Antibody variants against archaeal ribosomal protein eL18

This site on eL18, a protein of the archaeal large ribosomal subunit, mixes exposed hydrophobic side chains with acidic and basic ones across helices, strands and loops. The chemical problem is to cover the nonpolar surface without stripping water from charges that then find no partner.

Target sequence: MQHRAPTNPELADTIGFLKRKGRQTQTPLWTAVADYLGKSRRSRVVLNLGQVSRHASEGDTVVVPGKVLSSGDPAPKLTIAAFKFSPRALLKVEKAGGRCIPISRLVEENPSGTKVKLLR

Starting antibody Fv: VH: EVQLLESGGGLVQPGGSLRLSCAASGFFFYFSNMSWVRQAPGKGLEWVSSILYDGSYTYYADSVKGRFTISRDNSKNTLYLQMNSLRAEDTAVYYCARENGISVRAPTGFDVWGQGTTVTVSS VL: QAVLTQPASLSASPGASASLTCTLRSGISVGSYNIYWYQQKPGSPPQYLLRYKSDSSKQQGSGVPSRFSGSKDASANAGILLISGLQSEDEADYYCMIVHSSSVVFGGGTKLTVL

The predicted pose of the binder on its target:
Amino acid sequence: MQHRAPTNPELADTIGFLKRKGRQTQTPLWTAVADYLGKSRRSRVVLNLGQVSRHASEGDTVVVPGKVLSSGDPAPKLTIAAFKFSPRALLKVEKAGGRCIPISRLVEENPSGTKVKLLR
Amino acid sequence: EVQLLESGGGLVQPGGSLRLSCAASGFFFYFSNMSWVRQAPGKGLEWVSSILYDGSYTYYADSVKGRFTISRDNSKNTLYLQMNSLRAEDTAVYYCARENGISVRAPTGFDVWGQGTTVTVSS
Amino acid sequence: QAVLTQPASLSASPGASASLTCTLRSGISVGSYNIYWYQQKPGSPPQYLLRYKSDSSKQQGSGVPSRFSGSKDASANAGILLISGLQSEDEADYYCMIVHSSSVVFGGGTKLTVL
Repeated sequence: MQHRAPTNPELADTIGFLKRKGRQTQTPLWTAVADYLGKSRRSRVVLNLGQVSRHASEGDTVVVPGKVLSSGDPAPKLTIAAFKFSPRALLKVEKAGGRCIPISRLVEENPSGTKVKLLR
Repeated sequence: EVQLLESGGGLVQPGGSLRLSCAASGFFFYFSNMSWVRQAPGKGLEWVSSILYDGSYTYYADSVKGRFTISRDNSKNTLYLQMNSLRAEDTAVYYCARENGISVRAPTGFDVWGQGTTVTVSS
Repeated sequence: QAVLTQPASLSASPGASASLTCTLRSGISVGSYNIYWYQQKPGSPPQYLLRYKSDSSKQQGSGVPSRFSGSKDASANAGILLISGLQSEDEADYYCMIVHSSSVVFGGGTKLTVL
């Protein structure tokens, strides 16, 4: 029922935003993303670009409810939404013709979550 | 709603200084790359400067390097542009803009714009 | 030579289509770039319309009607903004933009008149 409250105020704000938007737009995807972000620190999602690419095709939009790290190569032209990116992951995605955004920006742009893949 | 509101424009003599501010609301400012873009009267758009969401990198157009300094205060949701050694050619409307994505190589495009603040450099 | 070149003006009739071009200088290829498009009406800030790199890498701005679309003409080394079903409200200045050599570069803008 109750996860430990995140000590990071940016994370807490993001979780609250996602839960509110999931209810407002009736989009369970945003609630699921919020639940993954709310897990304990040891259980939070951390994916390398190679891991993202195994589950994504060129041009896909994906959401990672956690941190994206830079090992491996991204599929071309991905839109990746995450809570945090390593600087080198940002560079690699851009070089592959893709786009990195905050999770909240993905919700602004695509409130219904149409064709968004949740990667965990 | 997502809003950007610039302030601090005015009339200044050549060689003078101004500090522009941009108040951001309706989005998570601390996780957005931000830029300044200007437009001289009757002219097109000119990019001025950009800053990463955490303030770790800044970028400047050649025309303003060494004279302008972009900064941000994420606790106040505010973007700044310190303009020194102003010249007549700096006369423009200055827009605050939110970048479309996060990049460490270079600025991206701009998906949200403020209404602008006018800077006039004239003797 | 300017990095991006746009015609200064273009006229088209209501209900017709307008094709606005953004030509990259020789030595750089349109295929390599995201082409960003902005609309600006008199007395107003620019508004984001769309970004186009390819059919698999594009983004429509929030609330921008689908009659605005992007494409590229590789033989002309140009980005294209297509506006179909022109309305009087589409009369505006249109700017293209790329990121080149770690800098943002705007085209000179095209004034579209709807007559």

All structures and binding outcomes here are a model's predictions, and none is measured. Binder residues are marked VH or VL, and numbering runs sequentially along each chain. Each mutant is made from the working design, the best so far, and compared with it.

Following VH N100->V and VH I102->L, both in CDR-H3, the antibody is predicted to bind about as strongly as before. VH V100 keeps a backbone hydrogen bond to target R105 but loses the asparagine's bonds to target R99. VH L102 preserves the backbone pairing with target C100 and the contacts with target L90, I101 and P102, and adds target F85. The effects may offset each other, though the pair cannot show this. The start remains the working design.

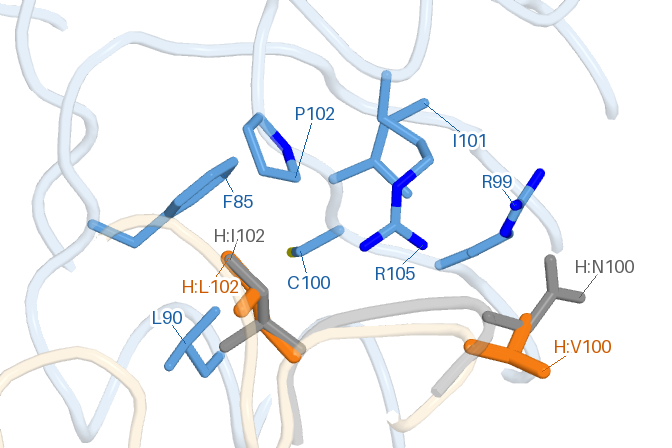
VH N100->V and VH I102->L near target R99, C100 and L90, with old side chains gray, new ones orange and target residues blue. Only one of the repeated predictions is pictured each time, with dashes for its possible hydrogen bonds; some don't hold up in repeat predictions, and the text doesn't count them.

The predicted outcome for VH N100->P is a loss. Asparagine hydrogen-bonds to target R99 and R105, whereas the proline mutant cannot be placed reliably. Proline lacks an amide hydrogen and restricts the backbone, which plausibly disturbs a position that binds through its main chain.

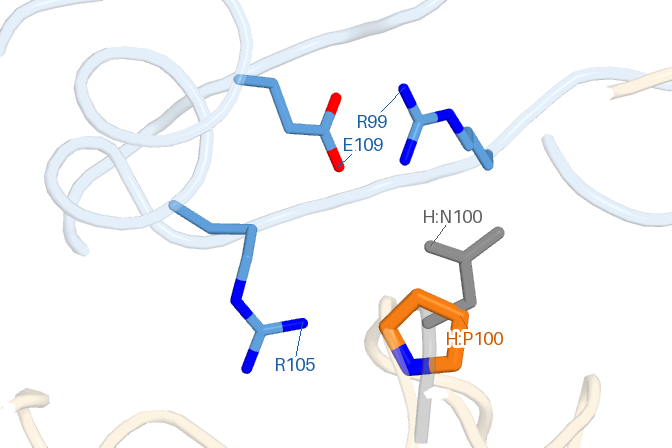
VH N100->P with target R99, R105 and E109.

The short version for VH S32->Q in CDR-H1 with VH N100->W: likely no change in predicted binding. Glutamine hydrogen-bonds to target R105 as serine does. Tryptophan keeps the backbone bonds to target R99 and R105, and lies against the former in place of asparagine's side-chain bond. Preserving those backbone bonds may be why the bulk is tolerated. Neither swap is kept.

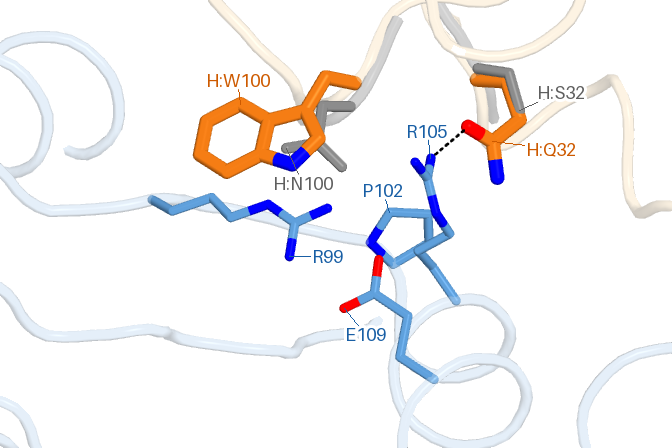
VH S32->Q and VH N100->W with target R99, P102 and R105.

With VH S103->R in place, predicted binding is stronger than for the working design. At this CDR-H3 position, serine hydrogen-bonds to E94 on a target helix. Arginine lays its long side chain against that glutamate and forms a salt bridge, so charge pairing and added contact probably explain the gain, even as VH N100 loses its side-chain bond to target R99. The swap is carried forward.

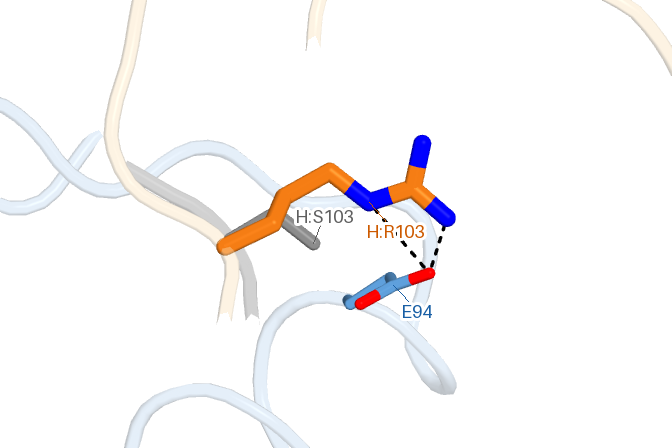
VH S103->R with target E94.

Taken on its own, VH F31->M in CDR-H1 appears to disfavor binding in the model. Phenylalanine rests against target F83 and P102; methionine keeps the proline contact but exchanges target F83 for F85. Elsewhere, VH Y30 loses a hydrogen bond to target D13, while VH N100 regains its bond to target R99. A flat, rigid ring may fit this patch better than a flexible chain, and phenylalanine stays.

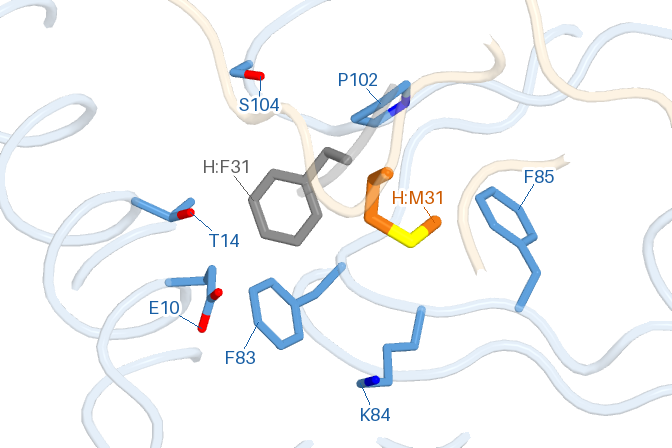
VH F31->M with target F83, F85 and P102.

Modelled binding after VH R105->V in CDR-H3 is far worse than that of the working design. The binder's arginine leans on target L91, presumably through its hydrocarbon stem. Short, branched valine might not reach as far, but the mutant has no trustworthy pose to confirm that.

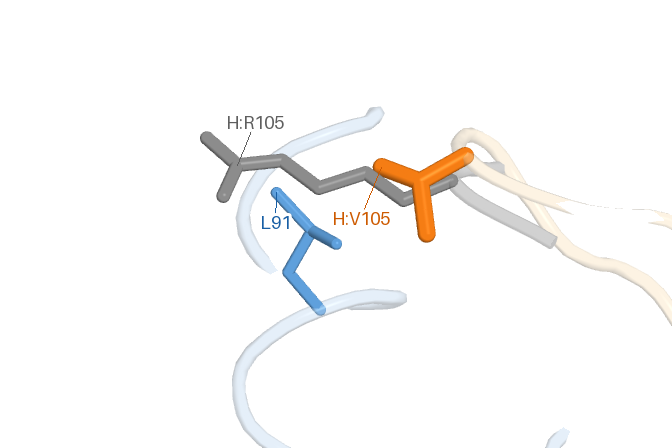
VH R105->V with target L91.

Following VH R105->G, the antibody is expected to bind more weakly. Glycine only grazes target L91, consistent with a need for reach here. The contacts do not explain why it costs less than valine. Arginine stays.

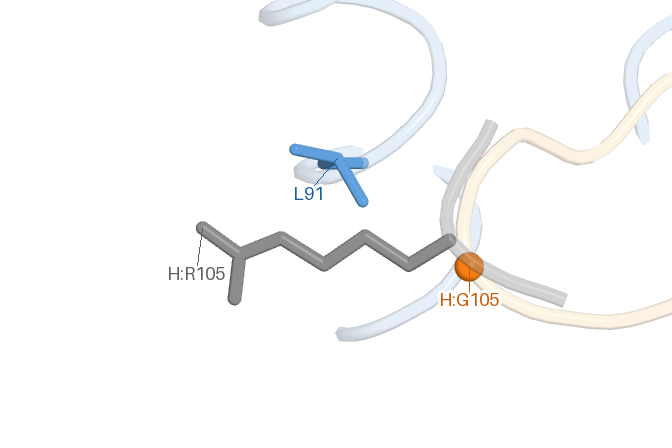
VH R105->G with target L91.

The computed outcome for VH R98->Q, set against the working design, is a large loss. This arginine at the base of CDR-H3 forms a salt bridge with target E108 and lies against target R105 despite their like charges. The glutamine mutant's placement is uncertain, but a neutral amide cannot form the bridge, which likely matters more than any relief from repulsion.

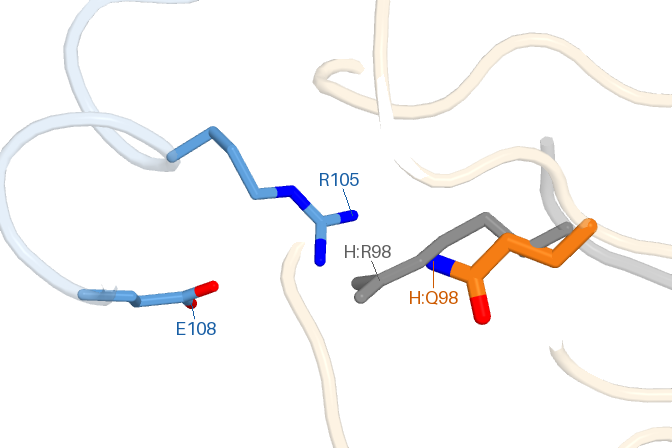
VH R98->Q with target R105 and E108.

The short version for VH N100->V, now alone: much worse predicted binding. The backbone bonds to target R99 and R105 give way to glancing contacts, and VH Y30 loses its bond to target D13. The earlier valine mutant held level, but it had leucine at VH 102 and serine at VH 103, and it kept the backbone bond to target R105. Tolerance here seems to depend on whether the surrounding loop preserves that bond.

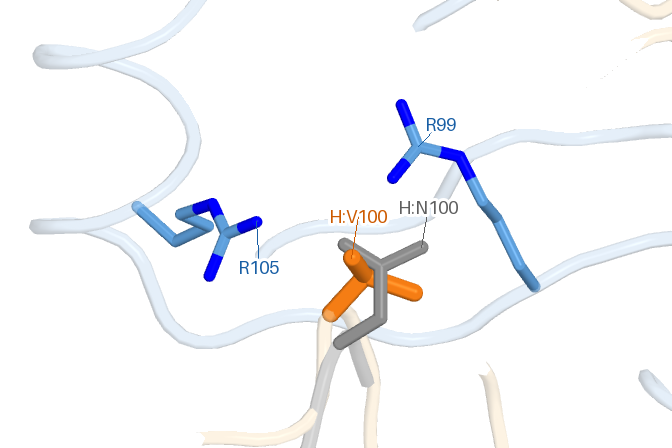
VH N100->V with target R99 and R105.

With VH F28->K and VL K53->R in place, predicted binding is far stronger than for the working design. In CDR-H1, lysine retains phenylalanine's contacts with target F17 and S104 and turns simple contact with target D13 into a salt bridge, although target R20 brings a like charge close. A hydrocarbon stem with a charged tip plausibly suits this mixed patch.

In CDR-L2, the old lysine has no steady partner, while VL R53 settles against target G97. Hydrogen bonds also appear from VL S54 to target K77, VL S56 to target E58 and VH N100 to target R99. Neither swap is tested alone, so the credit belongs to the pair, and both are carried forward.

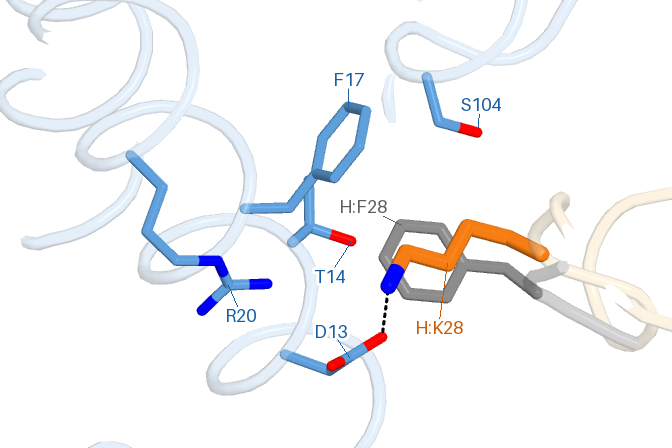
VH F28->K with target D13, F17, R20 and S104.

Taken together, VH I102->L and VH R103->S appear to disfavor binding strongly in the model. Leucine keeps the backbone pairing with target C100 and now rests against that residue, but loses target L90. Serine gives up the salt bridge and scarcely reaches target E94. A contact gained between VH V104 and target P87 does not make up the difference. The earlier single swap at VH 103 suggests that the lost bridge contributes, while leucine's share is unresolved.

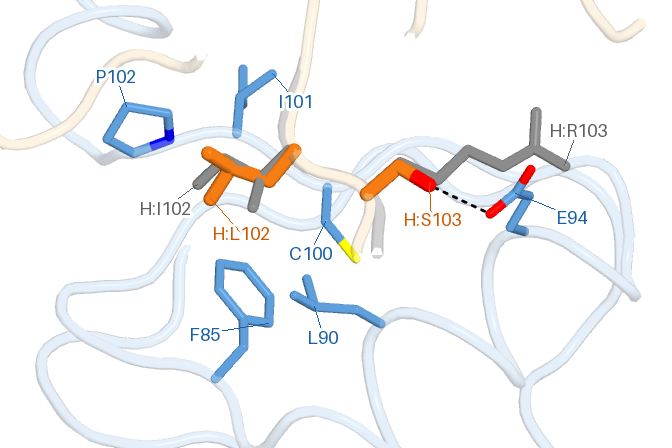
VH I102->L and VH R103->S with target F85, L90, E94 and C100.

Predicted binding after VH G101->D is far worse than that of the working design. This CDR-H3 glycine only brushes target C100, I101 and R105, but it sits between residues that bind through their backbones. The aspartate mutant yields no dependable pose. There may be little room for a charged side chain, or the loop may need glycine's flexibility.

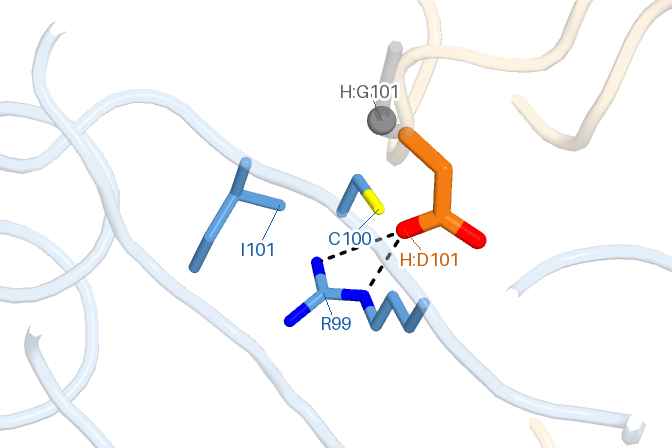
VH G101->D with target R99, C100 and I101.

Following VH F27->K in CDR-H1, the antibody is predicted to bind much more weakly. Phenylalanine makes only marginal contact with target E108, and the lysine mutant cannot be positioned with confidence, so contacts do not explain the loss. The ring may support the loop's own shape.

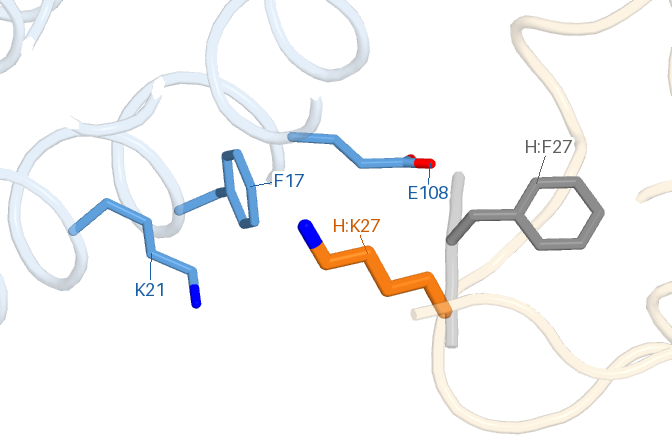
VH F27->K, laid onto the earlier design's pose, with target F17, K21 and E108.

The modelled outcome for VH I102->Y with VL S57->W is a large loss. The isoleucine nestles among target F85, L90, I101 and P102, while the CDR-L2 serine touches target K77 and hydrogen-bonds to the backbone of target G97. Neither replacement has a reliable position. Either large ring could crowd its site, and the pair does not tell which is responsible.

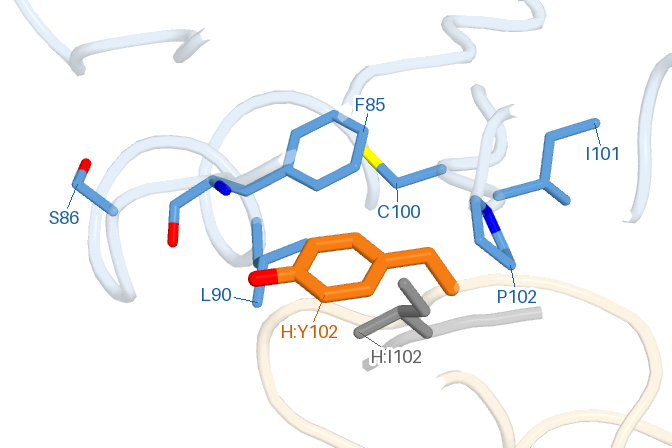
VH I102->Y, laid onto the earlier design's pose, with target F85, L90, I101 and P102.

The short version for VH L52->Y: likely better binding, by prediction. Leucine at this CDR-H2 position has no lasting contact with the target, whereas tyrosine reaches target L90. The longer aromatic side chain probably extends the nonpolar cover that VH I102 and VH V104 already give that leucine. The swap is kept.

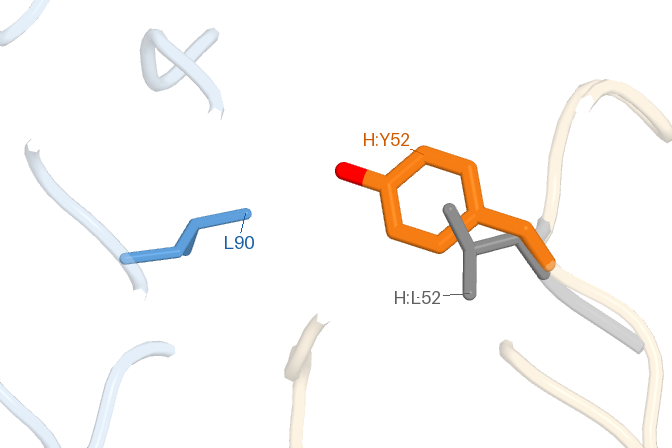
VH L52->Y with target L90.

The best design of the series carries VH F28->K, VH L52->Y, VH S103->R and VL K53->R. It is predicted to bind far better than the start, and its interface is modelled with confidence.

Final sequence: VH: EVQLLESGGGLVQPGGSLRLSCAASGFKFYFSNMSWVRQAPGKGLEWVSSIYYDGSYTYYADSVKGRFTISRDNSKNTLYLQMNSLRAEDTAVYYCARENGIRVRAPTGFDVWGQGTTVTVSS VL: QAVLTQPASLSASPGASASLTCTLRSGISVGSYNIYWYQQKPGSPPQYLLRYRSDSSKQQGSGVPSRFSGSKDASANAGILLISGLQSEDEADYYCMIVHSSSVVFGGGTKLTVL

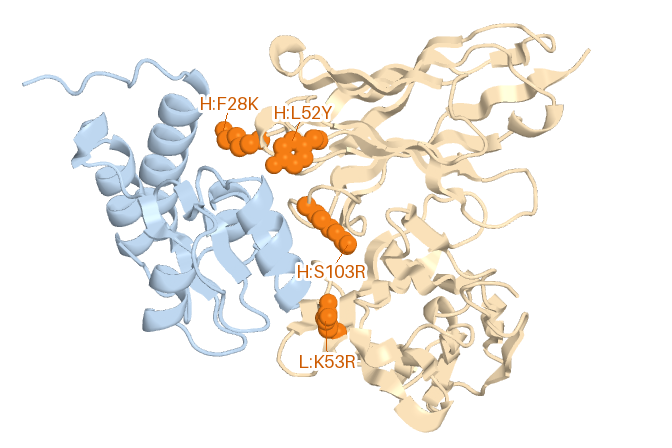
The whole final complex, with the target pale blue, the binder pale orange and side chains that differ from the start as orange spheres.

The predictions favor a binder whose CDR-H3 pairs its backbone with the target strand at C100 and covers the neighboring nonpolar surface. Isoleucine at VH 102, valine at VH 104 and aromatic rings at VH 31 and VH 52 supply that cover, while the long arginine at VH 105 reaches target L91. Glycine is preferred at VH 101, beside a VH 100 residue, such as asparagine, that maintains the backbone bond to target R105.

Around this center, they favor long, positive side chains facing the target's acids: VH R103 at target E94, VH R98 at target E108 and VH K28 at target D13, the last supported only together with VL R53. Small CDR-L2 serines add hydrogen bonds to the target's loops. The predictions argue against removing the CDR-H3 salt bridges, shortening VH R105, or placing proline at VH 100 or aspartate at VH 101, and valine at VH 100 is risky. They also disfavor lysine at VH 27, methionine at VH 31, and bulky rings introduced together at VH 102 and VL 57.